How does a small helical protein grip a surface that mixes greasy side chains with charged arginines and exposed backbone? Covering nonpolar atoms is favorable, but every polar group stripped of water needs a new partner. That is the problem posed by our target, an HNH/Endo VII superfamily nuclease toxins domain-containing protein from Jiangella anatolica.

Target sequence: MCGTPAPNLTPEGAGRSGAFNQAKRDSGVPTSMSPSRVLPNVNKRDKVQPGRRYEWDLPSAGGGTRTVVIRDDSKGHFWGPGNSQNRGPHFNTQDGGHYDY

Starting minibinder, 77 residues: SFSWVAGMSYEELIKLINKADEILNSDFSRSKAPEAYSILEEVKEIASEGDFSESDLSDLKMDLMVLFALIEELENS

Modelled complex:
């Protein structure tokens, strides 16, 4: 079942770094913080796609650490002509947020 | 080498960033990480000296942040 595309959460006029920083803010990552790890963008079938996966290790509210993930899908998705899920370059957050750039 | 720093355009800096990125994703990434580091340090210096818009500088800073982080990973592995 094709659904509607996820809404774009990037602030108007923010550009690529603005999209990234908004994804960080929405994920609780300080915008000045460098990633703990920079990894290949790997899909559900373990295939490398264009882009990257960024991870931060942050303190958890109950103690310990939690890992925050932001993916960079730098070439977007193309599922065929007219597909409602086609999308240009964007970042994704763990909760399903989409940040077009 | 990147001895000429004055007059470089934003697109030329992006090409340098892409070159460093290619090195860091290659089979020679560990052995050529110092070359990528040198390129990124030049981009940083040129960006600090040039007349780039605030939005362009913000994009460059993001690219530098993530690629310097990748270099540190390679050096620690």
């Amino acid at each position: 079942m094709c659904g509607t595309p996820a809404p774009n959460l990037t602030p108007e006029g923010a550009g690529r770094s603005g999209a990234f920083n908004q994804a960080k803010r929405d994920s609780g990552v300080p915008t000045s913080m460098s990633p703990s790890r920079v990894l290949p963008n790997v899909n559900k079938r373990d295939k490398v796609q264009p882009g990257r996966r960024y991870e931060w290790d942050l303190p958890s509210a109950g103690g310990g650490t939690r890992t925050v993930v932001i993916r960079d899908d730098s070439k977007g998705h193309f599922w065929g002509p007219g597909n409602s899920q086609n999308r240009g370059p964007h970042f994704n957050t763990q909760d399903g947020g989409h940040y077009d750039y | 080498s990147f001895s000429w720093v004055a007059g470089m355009s934003y697109e030329e800096l992006i090409k340098l960033i892409n070159k460093a990125d290619e090195i860091l994703n290659s089979d020679f990434s560990r052995s050529k990480a110092p070359e990528a580091y040198s390129i990124l340090e030049e981009v940083k210096e040129i960006a600090s000296e040039g007349d780039f818009s605030e939005s362009d500088l913000s994009d460059l800073k993001m690219d530098l942040m993530v690629l310097f982080a990748l270099i540190e990973e390679l050096e620690n592995s």

Every structure and every effect on binding here is computed, not measured. Each mutant is made from, and compared with, the best design so far, called the incumbent. Edits always belong to the binder, and target residues are marked as such.

Q: What happens with Asp21His/Asn25Ile/Met62Tyr/Glu73Gln, spread over helices 2 and 4?

A: The mutant is predicted to destabilize the complex greatly. In the starting design, Asp21 forms a salt bridge with target Arg52, Met62 nestles among target Arg16, Ser17, Phe20 and Phe91, and Glu73 hydrogen bonds to the backbone of target Val38. Lost charge or tyrosine's bulk may be responsible, but the mutant cannot be placed reliably, so its contacts are unknown.

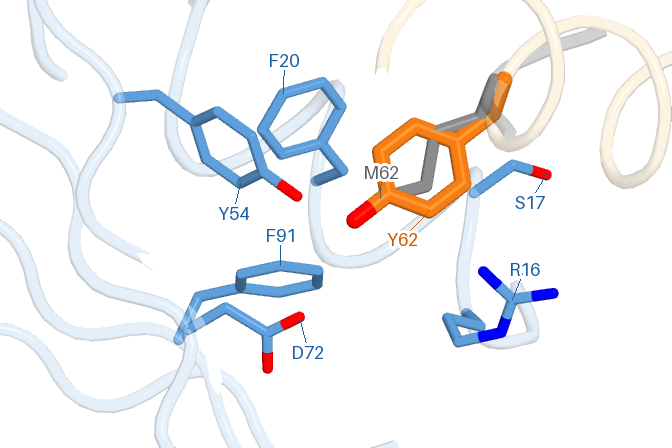
Met62Tyr overlaid near target Arg16, Ser17, Phe20 and Phe91, with the old side chain gray, the new one orange and target residues blue. Dashes in these pictures mark polar contacts in a single prediction; the text goes by what most predictions agree on, which may be fewer bonds.

Q: How about Asn25Phe/Ser55Arg/Leu60Ile, on the same helices?

A: This set is predicted to stabilize the complex and becomes the incumbent. Asn25 only grazes target Arg52, whereas Phe25 lies against target Val38, Leu39, Pro40 and Arg52, a largely nonpolar strand surface suited to a ring. Ser55 hardly reaches target Ser17, while the longer Arg55 rests on target Ala14 and Gly15 and hydrogen bonds to the Gly13 backbone. Position 60 makes no lasting contact either way, so the gain probably comes from 25, 55 or both.

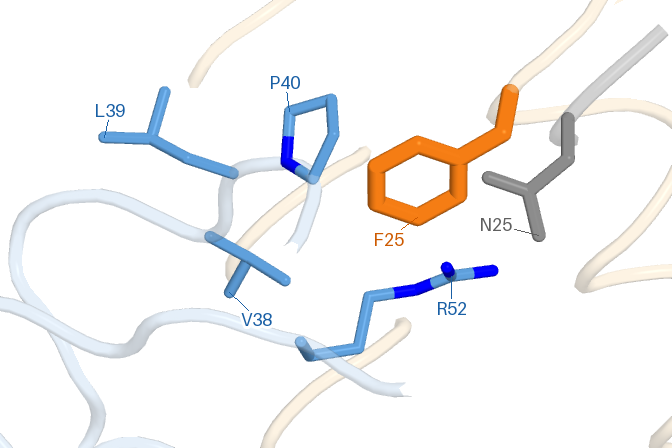
Asn25Phe with target Val38, Leu39, Pro40 and Arg52.

Q: What does Val66Trp/Leu70Met/Glu73Trp do along helix 4?

A: Strong destabilization is predicted, with no dependable binding arrangement. The incumbent's Val66 sits against target Phe20, Pro35 and Tyr54, and its Leu70 against target Val38. The tryptophans may be too bulky here, and Glu73's backbone hydrogen bond is probably forfeited.

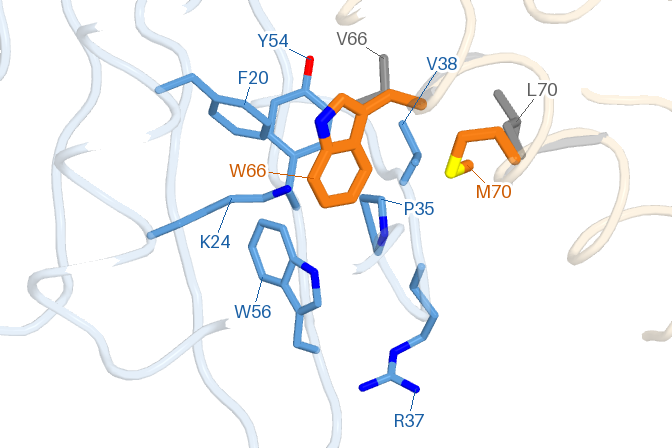
Val66Trp/Leu70Met overlaid near target Phe20, Pro35, Val38 and Tyr54.

Q: And Phe25Trp/Asp59Asn/Val66Met/Glu73Met?

A: These edits are predicted to destabilize the complex severely, leaving the binder's position uncertain. Asp59, on helix 4, lies against target Arg16 and hydrogen bonds to the side chain and backbone of target Ser17. Asparagine keeps its shape but drops the charge, a plausible cost beside an arginine, though any of the four edits could contribute.

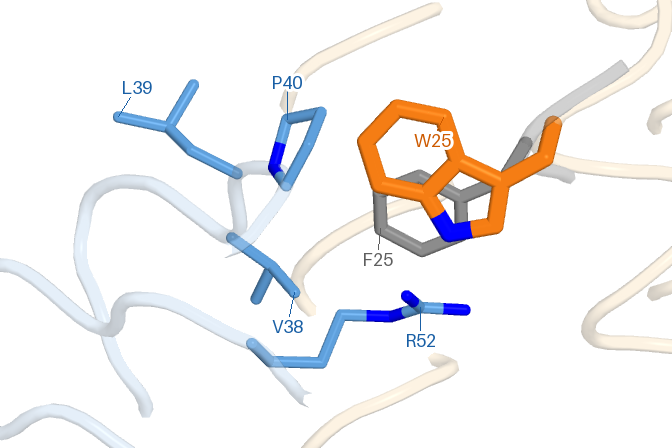
Phe25Trp overlaid near target Val38, Leu39, Pro40 and Arg52.

Q: Suppose we make Phe25Asn/Leu70Arg/Glu73Gln?

A: The predicted complex is far less stable, and the binder sits differently. Asn25 hydrogen bonds to the backbone of target Ser36, while Arg70 leans on target Ser34 and Gln73 hydrogen bonds to it. All three positions have left target Val38, which suggests that these polar contacts are a poor exchange for covering that strand.

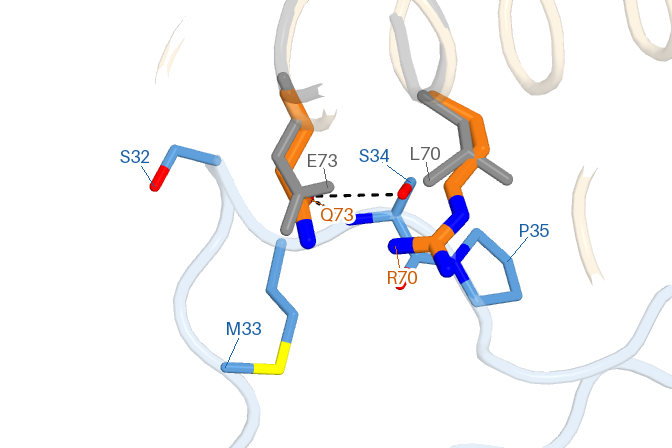
Leu70Arg/Glu73Gln in an overlay of both binders, with target Ser32, Met33, Ser34 and Pro35.

Q: What follows from Met62Phe/Met65Arg, a turn apart on helix 4?

A: The pair is predicted to destabilize the complex sharply, and no trustworthy placement emerges. Flexible Met62 can bend between target Arg16, Phe20 and Phe91 in a way a rigid ring may not. Arginine also puts a charge where Met65 rests on target Ser32 and Ser34.

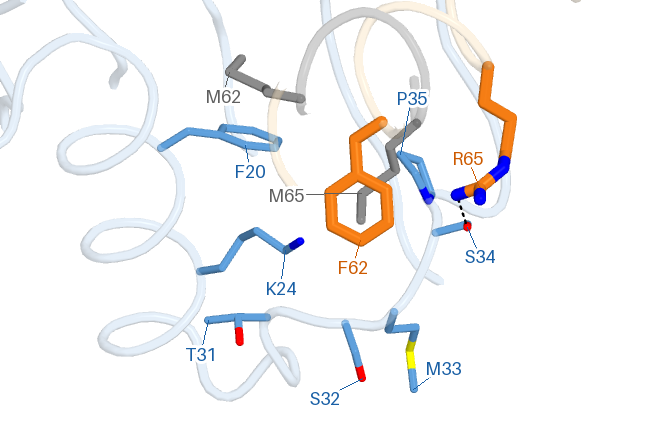
Met62Phe/Met65Arg with target Phe20, Ser32, Ser34 and Pro35.

Q: What would you expect of Ser58Asp/Val66Met?

A: It is predicted to destabilize the complex greatly, with the new contacts unresolved. Ser58, on helix 4, hydrogen bonds to target Ser17, and aspartate, unlike serine, cannot donate such a bond. Methionine keeps position 66 nonpolar but lengthens it. This mutant alone cannot separate the two effects.

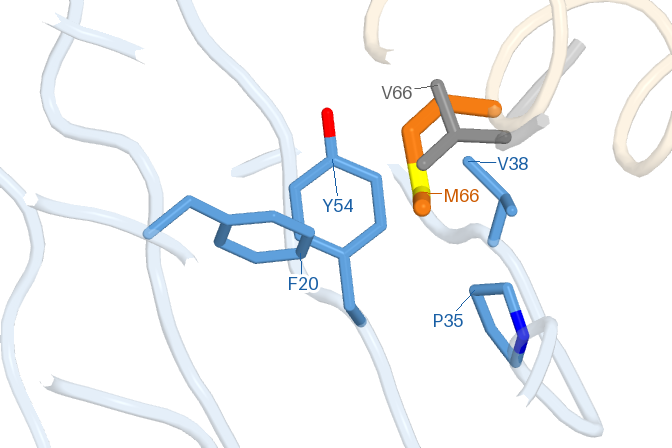
Val66Met with target Phe20, Pro35, Val38 and Tyr54.

Q: How does Phe25Ile/Met62Gln/Val66Ser fare?

A: A large loss of stability is predicted, and the binder finds no clear seat. Met62 and Val66 both touch target Phe20, and polar replacements would be costlier to bury against that ring. Isoleucine may also cover less of the target strand than Phe25 does.

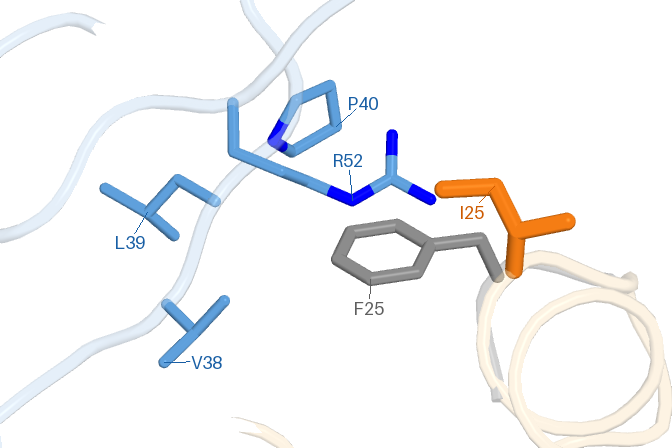
Phe25Ile overlaid near target Val38, Leu39, Pro40 and Arg52.

Q: What about Phe25Leu/Ala69His/Leu70Arg?

A: This mutant is predicted to destabilize the complex heavily, and its geometry is uncertain. Small Ala69 just brushes target Ser34 and Pro35, so histidine may crowd them. Phe25 and Leu70 both cover target Val38, where a smaller side chain and a charged one plausibly serve less well.

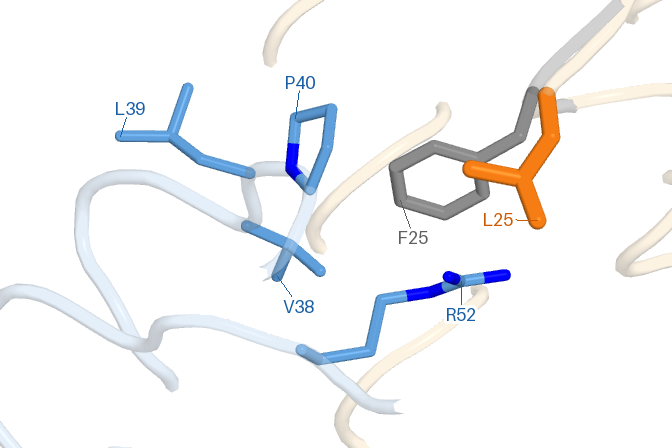
Phe25Leu overlaid near target Val38, Leu39, Pro40 and Arg52.

Q: Where does Asn18Asp/Asp21Phe/Arg55Gln/Glu73Leu take us?

A: It is predicted to stabilize the complex, and all four edits carry forward. On helix 2, position 21 gives up its salt bridge to target Arg52 and lays a ring against that arginine and target Val38. Asp18 takes up the bridge from a previously idle position, and the binder's Asp63 now pairs with target Arg52 too. The arginine thus gets both nonpolar cover and charge partners, which may explain the gain.

Gln55 stays against target Gly15 and trades the hydrogen bond to target Gly13 for one to Ser17. There are costs: Leu73 loses glutamate's bond to the target Val38 backbone and only skims Ser36, and the binder's Met62 slips off target Phe91.

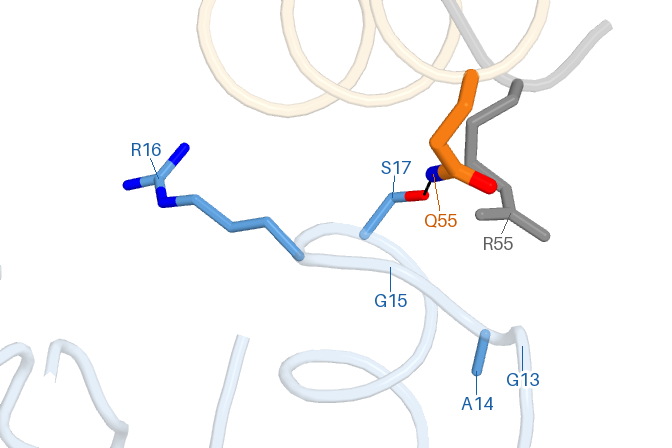
Arg55Gln with target Gly13, Ala14, Gly15 and Ser17.

Q: What comes of Asp18Met/Ser38Lys/Ser58Asp/Met62Phe?

A: The edits are predicted to destabilize the complex greatly, and the binder shifts. Met18 rests on target Val38, Leu39 and Pro40 in place of the Arg52 salt bridge. Asp58 makes a backbone hydrogen bond with target Arg16, replacing serine's bond to Ser17. Phe62 keeps methionine's neighbors and adds target Phe91, while binder position 38, on helix 3, stays out of contact. Added packing apparently cannot repay the disturbed polar pairings.

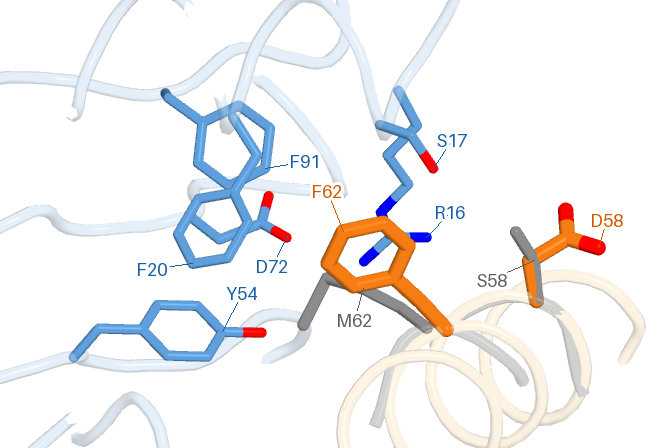
Ser58Asp/Met62Phe in an overlay of both binders, with target Arg16, Ser17, Phe20 and Phe91.

Q: And Asp59Glu/Asp63Ser/Ala69Gly, all on helix 4?

A: Severe destabilization is predicted, without a credible placement. Serine cannot replace Asp63's salt bridges to target Arg16 and Arg52. Glutamate keeps the charge at 59 but may overshoot target Ser17, and glycine tends to loosen a helix.

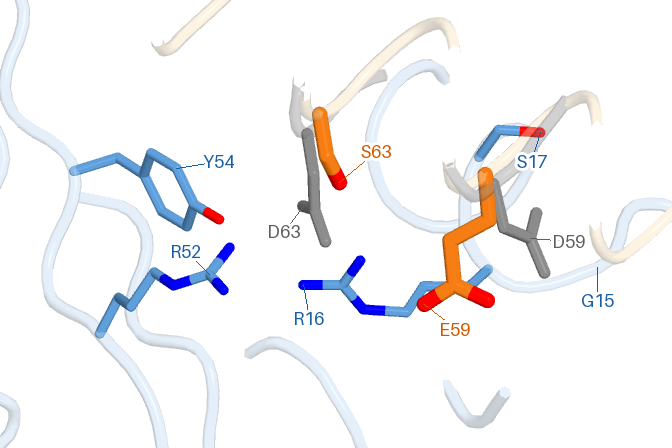
Asp59Glu/Asp63Ser overlaid near target Arg16, Ser17 and Arg52.

Q: What is the effect of Asp59Trp/Leu70Val?

A: The complex is predicted to be strongly destabilized, and its arrangement is unclear. Tryptophan cannot mimic the compact carboxylate that hydrogen bonds to the backbone of target Arg16 and Ser17. Valine may also fall short of target Val38, which Leu70 reaches.

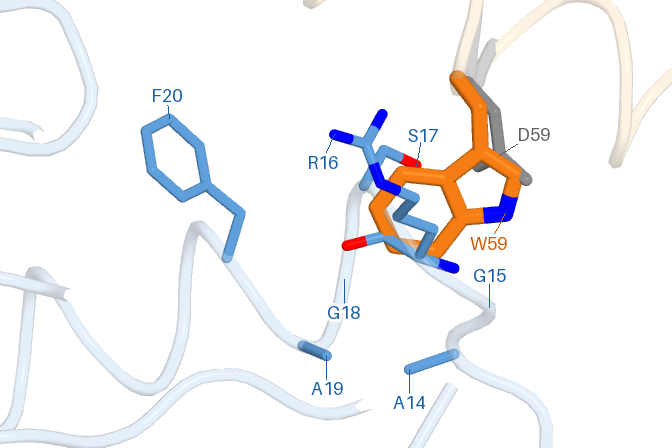
Asp59Trp overlaid near target Gly15, Arg16, Ser17 and Phe20.

Q: How does the complex respond to Gln55Lys/Phe68Leu/Ala69Ile?

A: It is predicted to be far less stable, with no settled orientation. Gln55's hydrogen bond to target Ser17 is at stake, but positive charge alone is a weak explanation, since an earlier incumbent carries arginine there. Phe68 has no persistent target contact and Ala69 only grazes target Ser34, so the contacts leave this result largely unexplained.

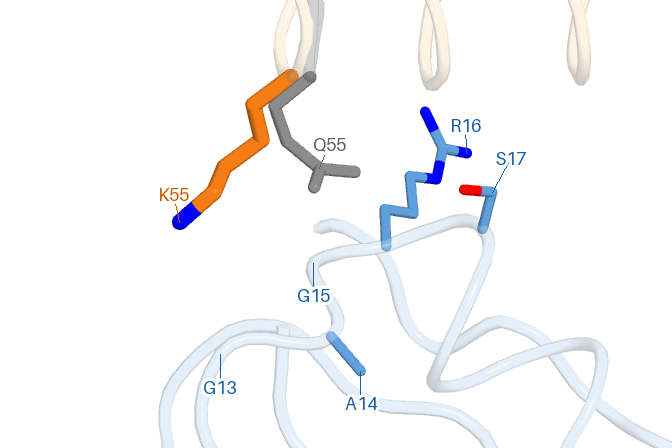
Gln55Lys with target Gly13, Ala14, Gly15 and Ser17.

Q: What if we make Phe21Met/Phe25Glu/Asp59Gln/Val66Ile?

A: Together they are predicted to destabilize the complex profoundly, and no new contacts can be trusted. Both rings over target Val38 disappear, one replaced by a charge that would face nonpolar side chains. Losing the Asp59 carboxylate beside target Arg16 probably adds to the cost.

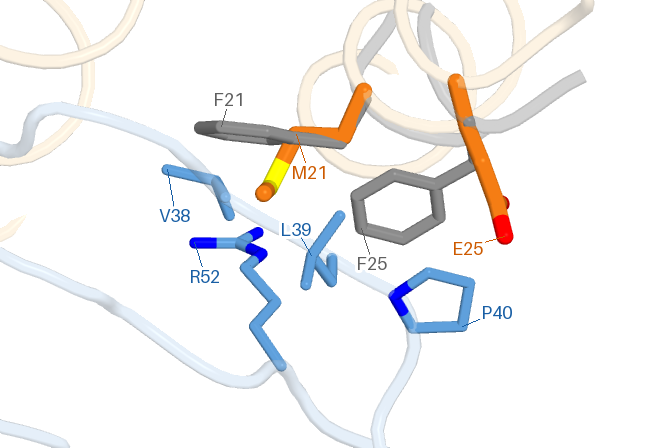
Phe21Met/Phe25Glu overlaid near target Val38, Leu39, Pro40 and Arg52.

Q: What do you make of Phe25Trp/Ser58Leu/Met62Ile?

A: The prediction is a large destabilization, with the binding mode undetermined. Leucine lacks Ser58's hydroxyl for target Ser17, and branched isoleucine may not follow Met62's path along target Arg16 and Phe20. Tryptophan at 25 again comes with other edits, so its own effect is unknown.

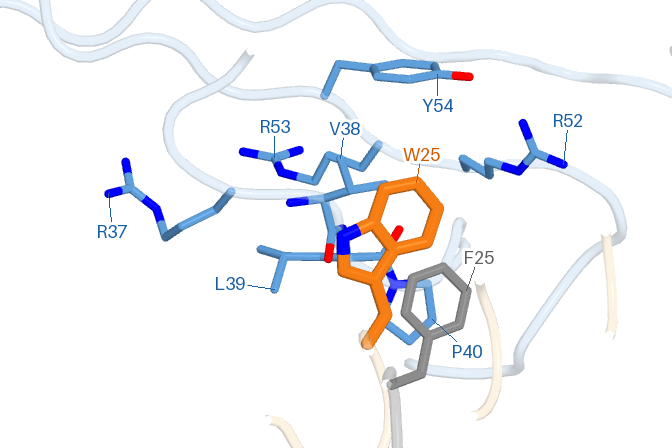
Phe25Trp overlaid near target Val38, Leu39, Pro40 and Arg52.

Q: And Phe28Met/Val66Met, in a loop and on helix 4?

A: The pair is predicted to stabilize the complex and becomes the incumbent. At this stage Val66 touches target Pro35 and Tyr54; the longer, pliable Met66 keeps both and reaches target Phe20. Met28 just brushes target Val38 and Leu39, where Phe28 has no regular contact. Elsewhere, Phe25 regains target Arg52, Met62 regains target Phe91, and Ala69 settles on target Pro35.

Better filling at 66 is a plausible cause, though it is not isolated. Val66Met also appears in two earlier losing mutants, so their other edits or their different background probably mattered.

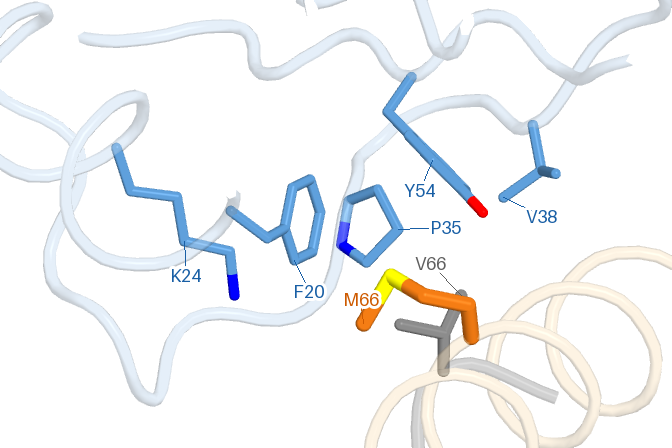
Val66Met with target Phe20, Pro35 and Tyr54.

Q: What happens with Asp59Gln/Asp63Asn?

A: These edits are predicted to destabilize the complex greatly, and the binder cannot be positioned with confidence. Asp59 hydrogen bonds to target Ser17, and Asp63 bridges target Arg16 and Arg52. Amides can hydrogen bond but cannot form salt bridges, suggesting that charge matters at one or both positions, although glutamine's extra length may also count.

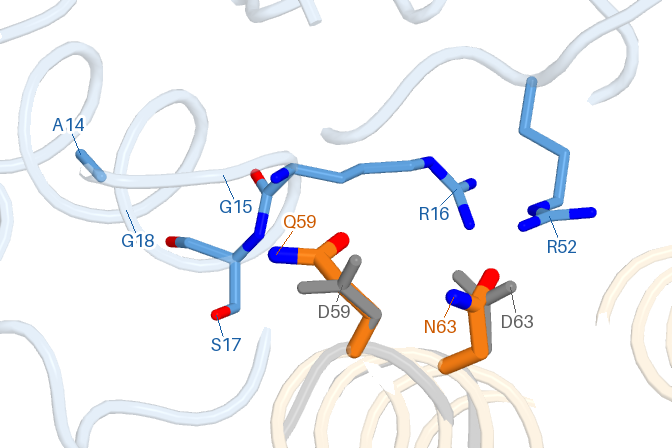
Asp59Gln/Asp63Asn overlaid near target Arg16, Ser17 and Arg52.

The best design overall is the incumbent produced by Phe28Met/Val66Met. Relative to the start it carries Asn18Asp/Asp21Phe/Asn25Phe/Phe28Met/Ser55Gln/Leu60Ile/Val66Met/Glu73Leu, and it is predicted to form a far more stable complex, with a confidently modelled interface.

Final sequence: SFSWVAGMSYEELIKLIDKAFEILFSDMSRSKAPEAYSILEEVKEIASEGDFSEQDLSDIKMDLMMLFALIELLENS

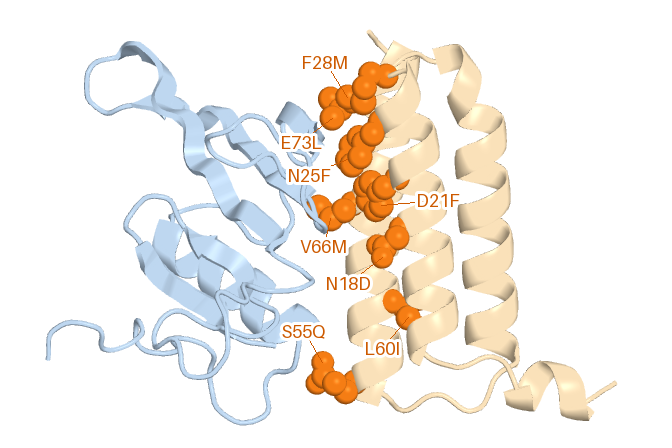
The whole final complex, with the target pale blue, the binder pale orange and side chains that differ from the start as orange spheres.

So what does this target want from a binder? The predictions favor acids facing its arginines: Asp18 and Asp63 for target Arg52, with Asp63 also serving target Arg16. Around target Gly15 to Ser17, they favor hydrogen bonding side chains, namely Gln55 and the short Ser58 and Asp59.

For the nonpolar surfaces, they favor phenylalanines at 21 and 25 and leucine at 70 around target Val38, flexible methionines at 62 and 66 around target Phe20, and a small alanine at 69 beside target Pro35.

They disfavor removing the acids at 59 and 63, replacing Ser58, putting rings or branches at 62, and making 25, 66 or 70 polar. Because every mutant combines edits, these preferences are inferences from recurring patterns, and none is established for a single position alone.